# Nanobody mutations against an Hpt domain-containing protein from Ruthenibacterium

Target, the Hpt domain-containing protein: MNEPEFFSQLKAVDIDIDTALERFMGNQGLYVRFLLQLPEMLDFEAMRQSLEAQDQEAFYHQIHTLKGTAANLGVSAVSDCAHAILAELRTGGFRNMKKLQELLKEIETESERVVDTIHYCKGA

Starting nanobody, numbered sequentially like the target: QVQLVESGGGLVQAGGSLRLSCAASGRTSLVNVVGWFRQAPGKEREFVAAIHRSRDMSYYADSVKGRFTISRDNAKNTVYLQMNSLKPEDTAVYYCAASDLLLIALLPEDYDYWGQGTQVTVSS

Structure prediction before any mutation:
């Protein structure tokens, strides 16, 4: 798949390519190289286990790392949800488990859309 | 939580070499990426090179590519910057920085922990 087609597919899953390229100093090749590695780095089972155990140190760190990585790659839907989880943890801890679980499920859903798109583009 | 200490700076003639070291201590499990930045008088802090602690992943600014080599010794929690063929334009304070991001970042704002800096001066 050529780069214009690839970027078109990424925009269809709401990736903010312009912001991401600014963070990569306009280096499209570097951005694509790192974005293609994203699927290998996502461990939602580990995040869900930390949430269900109410392990604040582990869960906060996992979500903080995900937020920053997603923001750098322009995956705004994931980064925004991760930000919302961090805000909830700071103000209420695990008191609203339903909200935390819903936000994590949304992150998972949005991440899967991006991962599927990346895999489609690699196979095409 | 994470402390970074640079060493190895100094005065060297153009064409010479220096090796900088960045030793990490504290909660080093929070460190996924170590980067080197530099700041010349009157200029903004700029990216030099970065390396991932566990993946075979490194990146260099164009201005240093081919002359500088970043490497790691995970047993010592230390990252090295070998600087060869030094030029007067390389004169700056060099800073080590660390991030929990899963991928290399190019902007200072993406690094949470910073060393004190070490002066490198290259005379003509």
């Amino acid at each position: 798949m050529n780069e214009p087609e690839f970027f078109s597919q990424l925009k269809a899953v709401d990736i903010d390519i312009d912001t991401a390229l600014e963070r990569f100093m306009g280096n499209q090749g570097l951005y694509v190289r790192f974005l293609l590695q994203l699927p290998e780095m996502l461990d939602f089972e580990a995040m869900r286990q930390s949430l269900e155990a109410q392990d604040q140190e582990a869960f906060y760190h996992q979500i903080h790392t995900l937020k920053g990585t997603a923001a750098n790659l322009g995956v705004s839907a994931v980064s925004d949800c991760a930000h919302a989880i961090l805000a909830e943890l700071r103000t209420g801890g695990f008191r609203n488990m339903k909200k935390l679980q819903e936000l994590l499920k949304e992150i998972e859903t949005e991440s899967e859309r991006v991962v599927d798109t990346i895999h489609y583009c690699k196979g095409a | 939580q994470v402390q970074l200490v640079e060493s190895g700076g100094g005065l060297v003639q153009a064409g010479g070499s220096l090796r900088l070291s960045c030793a990490a201590s504290g909660r080093t499990s929070l460190v996924n990426v170590v980067g080197w930045f530099r700041q010349a008088p009157g200029k903004e802090r700029e990216f030099v090179a970065a390396i991932h602690r566990s993946r075979d992943m490194s990146y260099y600014a164009d201005s240093v590519k081919g002359r500088f080599t970043i490497s790691r010794d995970n047993a010592k929690n230390t990252v090295y910057l070998q600087m060869n063929s030094l030029k007067p334009e390389d004169t700056a304070v060099y800073y080590c920085a660390a991030s929990d991001l899963l991928l290399i970042a190019l902007l200072p704002e993406d690094y949470d922990y910073w060393g004190q800096g070490t002066q490198v001066t290259v005379s003509s």

All structures and binding outcomes described here were computed, and none was measured in an experiment.

## Ala105 to Tyr

The first variant changed Ala105 to Tyr in the binder's CDR3, where the alanine only grazed the target's Asn72. Compared with the starting design, which served as the reference, the mutation was predicted to be severely damaging.

No reliable bound arrangement emerged, so there were no new contacts to inspect. A residue with little contact can still have little room, and the tyrosine ring may have crowded the target or disturbed the loop.

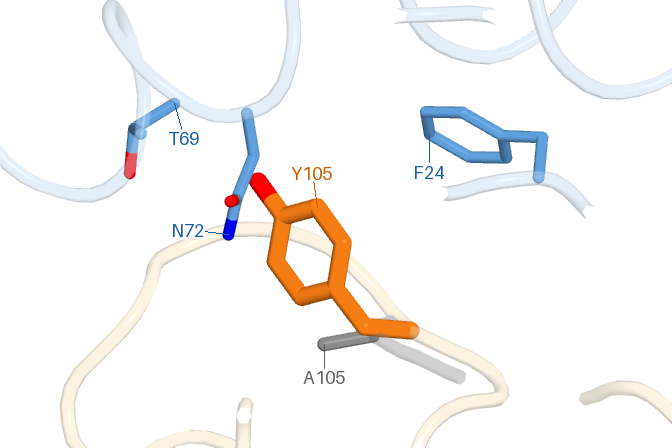
Ala105 to Tyr beside target Phe24, Thr69 and Asn72, with the old side chain in gray, the new one in orange and the target's residues in blue. These views use one predicted model apiece and draw its polar contacts as dashes; the discussion ignores those that don't recur across predictions.

## Arg53 to Trp

Binder Arg53, in CDR2, had no lasting contact with the target. Changing it to Trp was predicted to be tolerated, with essentially no change in binding.

The tryptophan did not engage the target either, which probably explains why so different a side chain mattered so little. The arginine was kept.

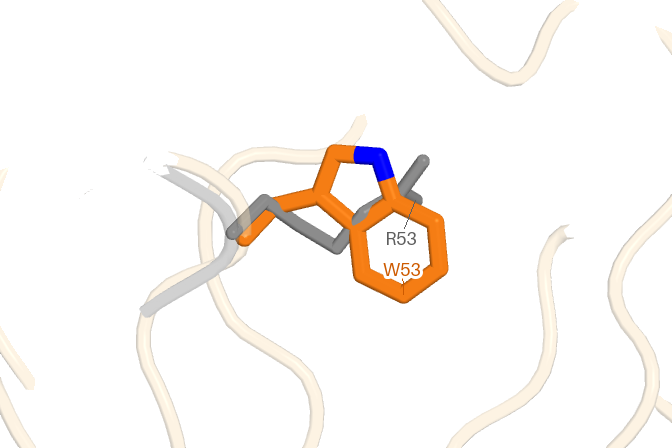
Arg53 to Trp, with no target residue near enough to be drawn.

## Leu101 to Trp, Ile104 to Leu and Glu109 to Asn

These mutations all lay in CDR3. Leu101 had rested against the target's Gly68 and Ile104 against its Phe34, while Glu109 had formed a salt bridge with its Arg23. Together, the changes were predicted to diminish binding sharply.

The variant could not be placed on the target with confidence. Glycine has no side chain, so a residue facing it can sit very near the helix backbone, perhaps too near for tryptophan. The reshaped side chain at 104 or the lost charge at 109 could also have contributed.

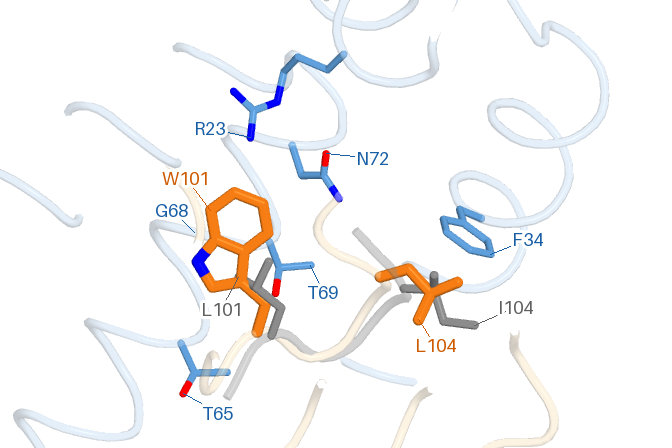
Leu101 to Trp and Ile104 to Leu, with nearby target residues including Phe34, Gly68 and Asn72.

## Tyr59 to Arg, Leu101 to Tyr and Glu109 to Gln

In CDR2, Tyr59 had hydrogen-bonded to the target's Asn27 and leaned on the target's Leu30. It was mutated together with Leu101, which faced target Gly68, and Glu109, the partner of target Arg23. The combination was predicted to be highly damaging, and the starting design remained the reference.

Again the binding mode was uncertain. Like the previous variant, this one put an aromatic ring at 101 and removed the charge at 109. Either was a plausible cause, as was the loss of Tyr59.

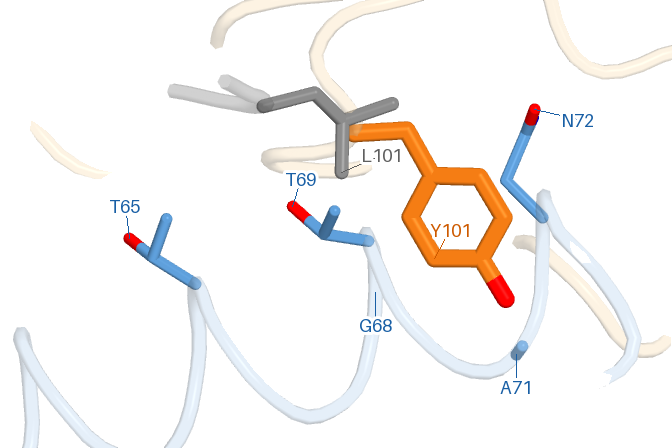
Leu101 to Tyr among target Thr65, Gly68, Thr69, Ala71 and Asn72.

## Leu101 to Val

Here the binder's Leu101, lying against target Gly68, was shortened to Val with no other change. This was predicted to boost binding, and the variant became the reference.

Valine kept the contact with Gly68. The neighboring binder residue Asp100 gained a hydrogen bond to the backbone of target Thr65, while binder Leu103 lost touch with target Thr69. A compact side chain may have let the loop settle better against the helix, a reading consistent with the poor showing of the variants bearing Trp or Tyr here.

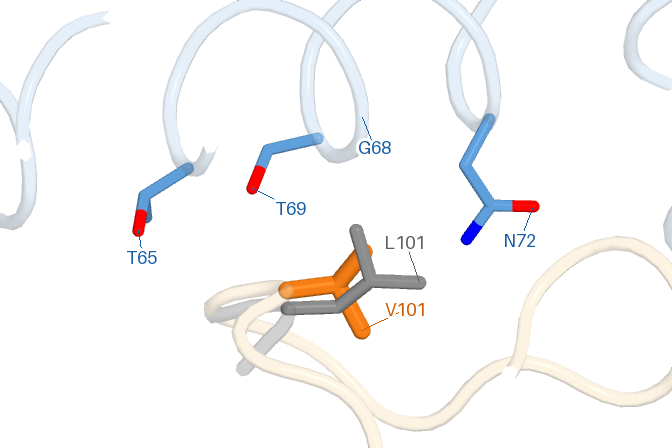
Leu101 to Val next to target Thr65, Gly68, Thr69 and Asn72.

## Met57 to Phe

Met57, in the binder's CDR2, had packed against the target's Phe34. Its replacement by Phe was predicted to diminish binding, so the methionine stayed.

The new ring also touched Phe34 and found no further partner. The contacts did not explain the decline, although a rigid ring may have adapted less easily than methionine to this particular arrangement of the loops.

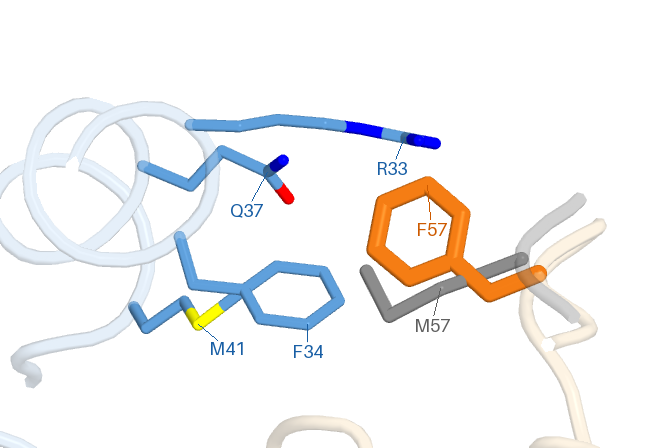
Met57 to Phe near target Arg33, Phe34, Gln37 and Met41.

## Arg27 to Lys, Arg55 to Phe and Asp110 to Glu

This variant altered a residue in each CDR. Binder Arg27 had packed against and formed a salt bridge with target Glu57, Arg55 had lain against target Met41, and Asp110 had formed a salt bridge with target Arg23. A large loss of binding was predicted, and the mutations were dropped.

There was no trustworthy model of the complex. Lys and Glu preserved the original charges, but salt bridges also depend on reach and geometry. Those shifts could not be separated from the effect of a ring at 55.

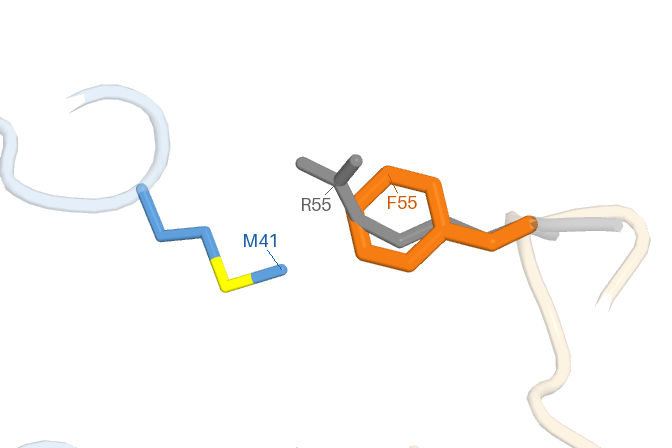
Arg55 to Phe beside target Met41, with the variant superimposed on the earlier design's pose.

## Leu103 to Val

Leu103 of CDR3 had sat among the target's Phe34, Gln37, Met41 and Leu73, a largely hydrophobic patch. Trimming it to Val was predicted to be advantageous, and this variant, carrying both Val101 and Val103, took over as the reference.

The valine gave up Gln37, kept the other partners and added target Phe24 and Asn72. In CDR2, Met57 now packed against target Arg33, and Tyr59 against target Asn27. That a smaller residue reached new neighbors suggested a better seating of the whole binder.

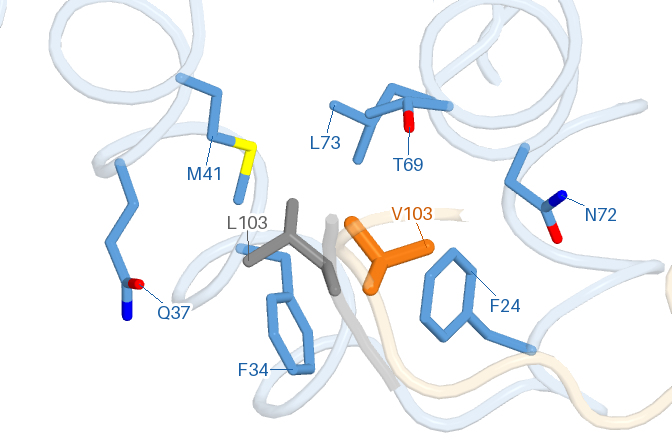
Leu103 to Val surrounded by target residues including Phe24, Phe34, Met41, Asn72 and Leu73.

## Leu102 to Tyr

The binder's Leu102 had touched target Met41 and Thr65, and its backbone had hydrogen-bonded to target Thr69. Mutation to Tyr was predicted to be strongly damaging and was not carried forward.

Locally little seemed amiss, since tyrosine retained these interactions and also packed against Thr69. Elsewhere, however, Met57 lost target Arg33, Tyr59 lost its packing against target Asn27, and Val103 lost target Phe24. All had been gained with Val103, so the ring may have levered the binder out of that seating.

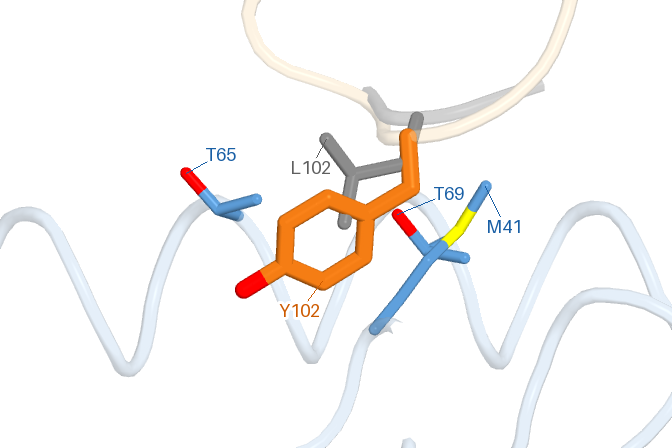
Leu102 to Tyr against target Met41, Thr65 and Thr69.

## Leu30 to Ile, Met57 to Phe and Leu107 to Arg

The binder's Leu30, in CDR1, had rested on target His61. Met57 had touched target Arg33 and Phe34, and Leu107 in CDR3 had packed against target Arg23. Changing all three was predicted to boost binding, and the result became the reference.

Ile30 stayed on His61, while Phe57 kept Arg33 and Phe34 and also reached the target's Leu30. Arg107 packed against Arg23 despite bringing like charges together, possibly eased by the binder's Asp110, which paired with Arg23. Binder Val103 lost contact with target Met41.

Phe57 had been unfavorable on its own, before Val103 was present. It may have fitted the new setting better, or its companion mutations may have outweighed a cost. No single mutation could be credited.

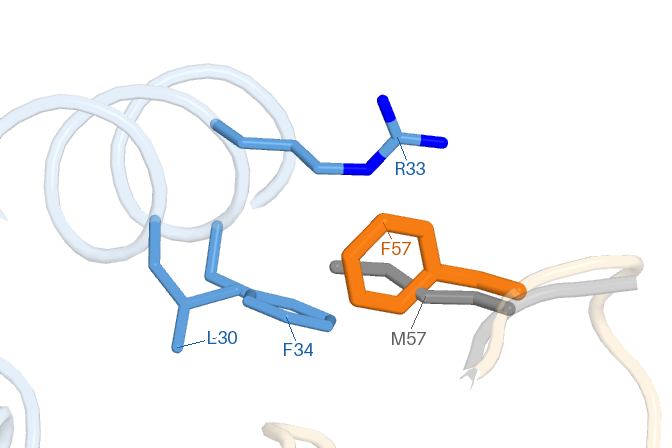
Met57 to Phe with target Leu30, Arg33 and Phe34.

## Glu109 to Asp

By this stage, binder Glu109 no longer held its early salt bridge to target Arg23, or any other steady contact. Shortening it to Asp was predicted to be tolerated, leaving binding about the same.

Aspartate likewise stayed clear of the target and preserved the charge, so there was probably little to gain or lose. The reference kept Glu109.

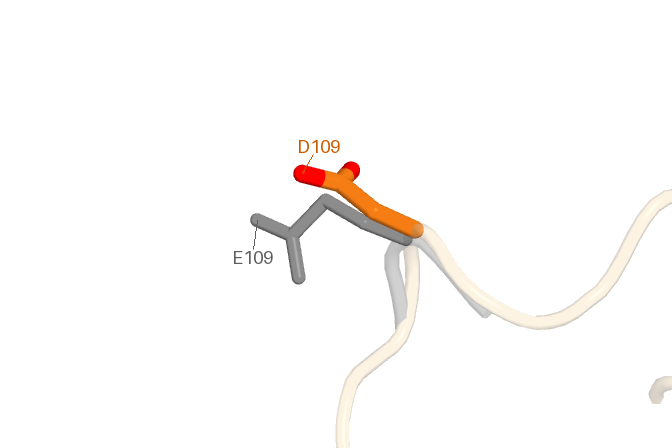
Glu109 to Asp, with no target residue close enough to appear.

## Ile30 to Val, Tyr59 to Phe and Val101 to Asp

In the reference, binder Ile30 touched target His61 and Val101 touched target Gly68. Tyr59 hydrogen-bonded to target Asn27 and packed against it and target Leu30. Mutating them together was predicted to diminish binding greatly, and the reference was unchanged.

Val30 still met His61, but Phe59, lacking the hydroxyl, kept only target Leu30. Asp101 formed hydrogen bonds to target Thr69 and Asn72, while binder Asp100 lost all contact with target Thr65. New packing of binder Arg55 and Val103 on target Met41, and of Arg107 on target Met25, evidently did not compensate.

Partly burying a carboxylate next to another may have cost more than its hydrogen bonds returned, though the loss at Asn27 was also a candidate.

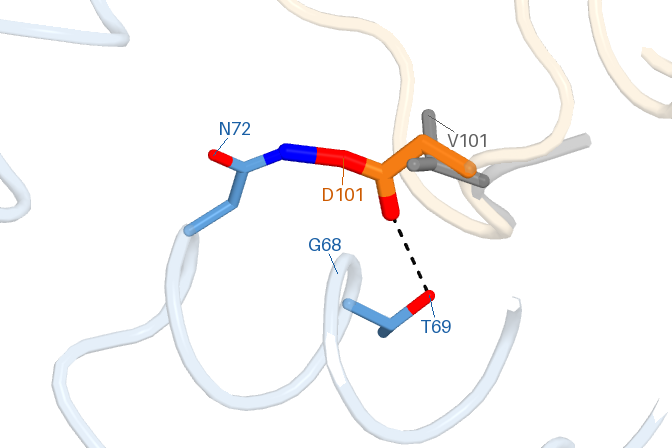
Val101 to Asp near target Gly68, Thr69 and Asn72.

## His52 to Val, Leu102 to Val and Arg107 to Gln

His52 in CDR2 had only brushed the target's Phe34. Leu102 had packed against target Met41 and Thr65, with a backbone hydrogen bond to Thr69, and Arg107 had lain against target Arg23. This set was predicted to be very damaging and was discarded.

Val52 made no steady contact. Val102 kept Met41 and the backbone bond, but packed on Thr69 in place of Thr65. Gln107 stayed against Arg23 and hydrogen-bonded to its backbone. Binder Val103 traded target Phe24 for Met41, and Ile104 picked up target Phe24 and Leu30.

Relieving the like-charge pairing was therefore not enough. As with Tyr102, Val103 left Phe24, hinting that leucine at 102 helped position the loop, although the accompanying mutations left this uncertain.

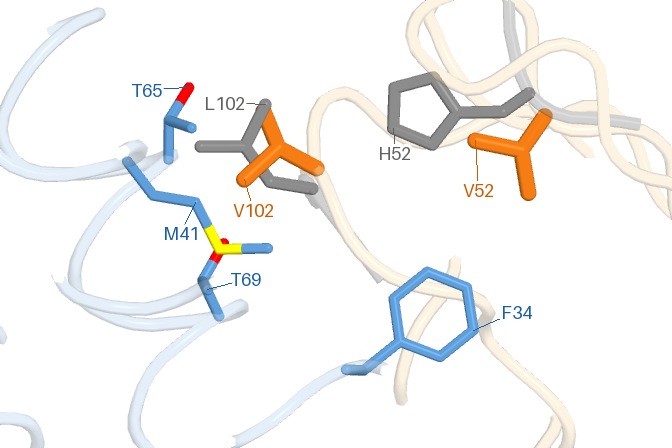
Leu102 to Val and His52 to Val with target Phe34, Met41, Thr65 and Thr69.

## Arg53 to Trp in the updated reference

Binder Arg53, still without a steady partner on the target, was again changed to Trp. The predicted effect on binding was negligible, and the arginine was retained.

Tryptophan once more made no lasting contact, supporting the view that this position lay outside the interface.

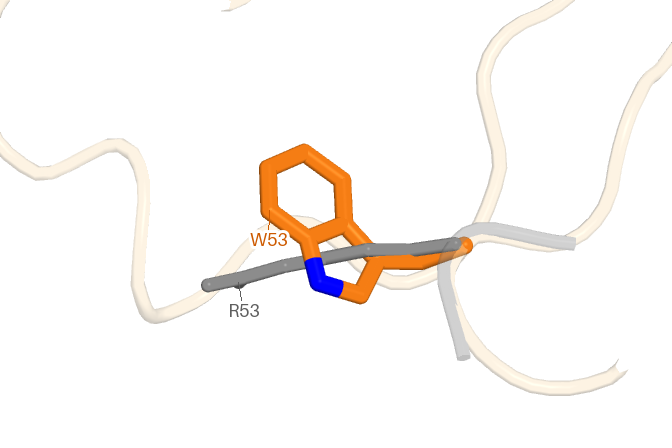
Arg53 to Trp, with no target residue within drawing range.

## Val103 to Leu

Val103 had nestled among target Phe24, Phe34, Asn72 and Leu73. Restoring the original Leu was predicted to diminish binding steeply, so valine remained.

Leucine kept Phe34 and Leu73 but exchanged Phe24 and Asn72 for Met41 and Thr69. The disturbance reached every CDR: binder Ile30 left target His61, Tyr59 lost its hydrogen bond to target Asn27, and Asp100 lost its bond to the backbone of target Thr65. Valine was thus favored in both settings tested, probably because the longer leucine displaced the rest of the binder.

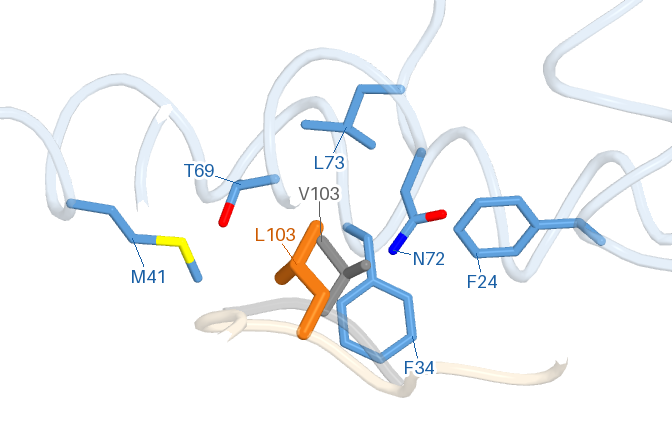
Val103 to Leu among target Phe24, Phe34, Met41, Thr69, Asn72 and Leu73.

## The resulting design

The best design combined Leu30 to Ile, Met57 to Phe, Leu101 to Val, Leu103 to Val and Leu107 to Arg. Its interface was modelled with confidence, and it was predicted to bind far better than the starting nanobody.

Final sequence: QVQLVESGGGLVQAGGSLRLSCAASGRTSIVNVVGWFRQAPGKEREFVAAIHRSRDFSYYADSVKGRFTISRDNAKNTVYLQMNSLKPEDTAVYYCAASDVLVIALRPEDYDYWGQGTQVTVSS

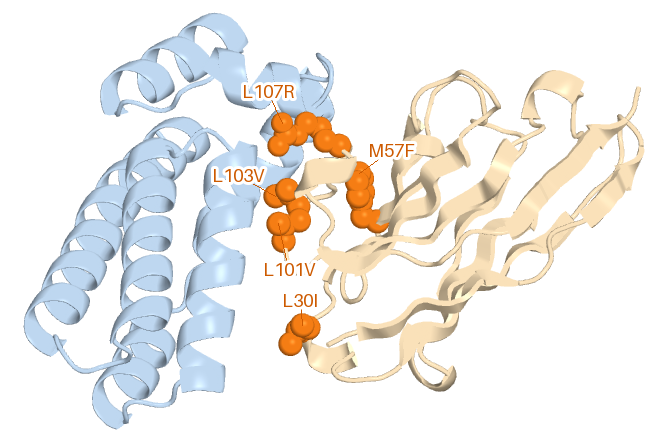
The whole final complex, with the target in pale blue, the binder in pale orange and the side chains that differ from the start as orange spheres.

## What this target wants from a binder

The predictions favored a CDR3 core of modest-sized aliphatic side chains. The clearest preferences were Val101 against target Gly68 and Val103 in the patch formed by target Phe24, Phe34, Asn72 and Leu73. Leucine was preferred at 102, against target Met41 and Thr65. Binder Ile104 on target Phe34 and Leu106 on target Phe24, Met25 and Leu30 completed the core. Outside it, Ile30 covered target His61, and Phe57 covered target Leu30, Arg33 and Phe34, although both were favored only in a combination with Arg107.

The favored design also kept polar anchors, none of them tested alone. Binder Asp100 hydrogen-bonded to target His64 and Thr65, Tyr59 to target Asn27, and Arg55 to target Gln37. Salt bridges joined binder Arg27 to target Glu57 and binder Asp110 to target Arg23.

The predictions argued against tyrosine at 102 or 105 and leucine at 103. With less certainty, since other mutations came with them, they also disfavored aromatic or acidic residues at 101 and the loss of Tyr59. Little was gained by Trp at 53 or Asp at 109. Overall, the modelled interface rewarded a close fit of CDR3 more than added bulk.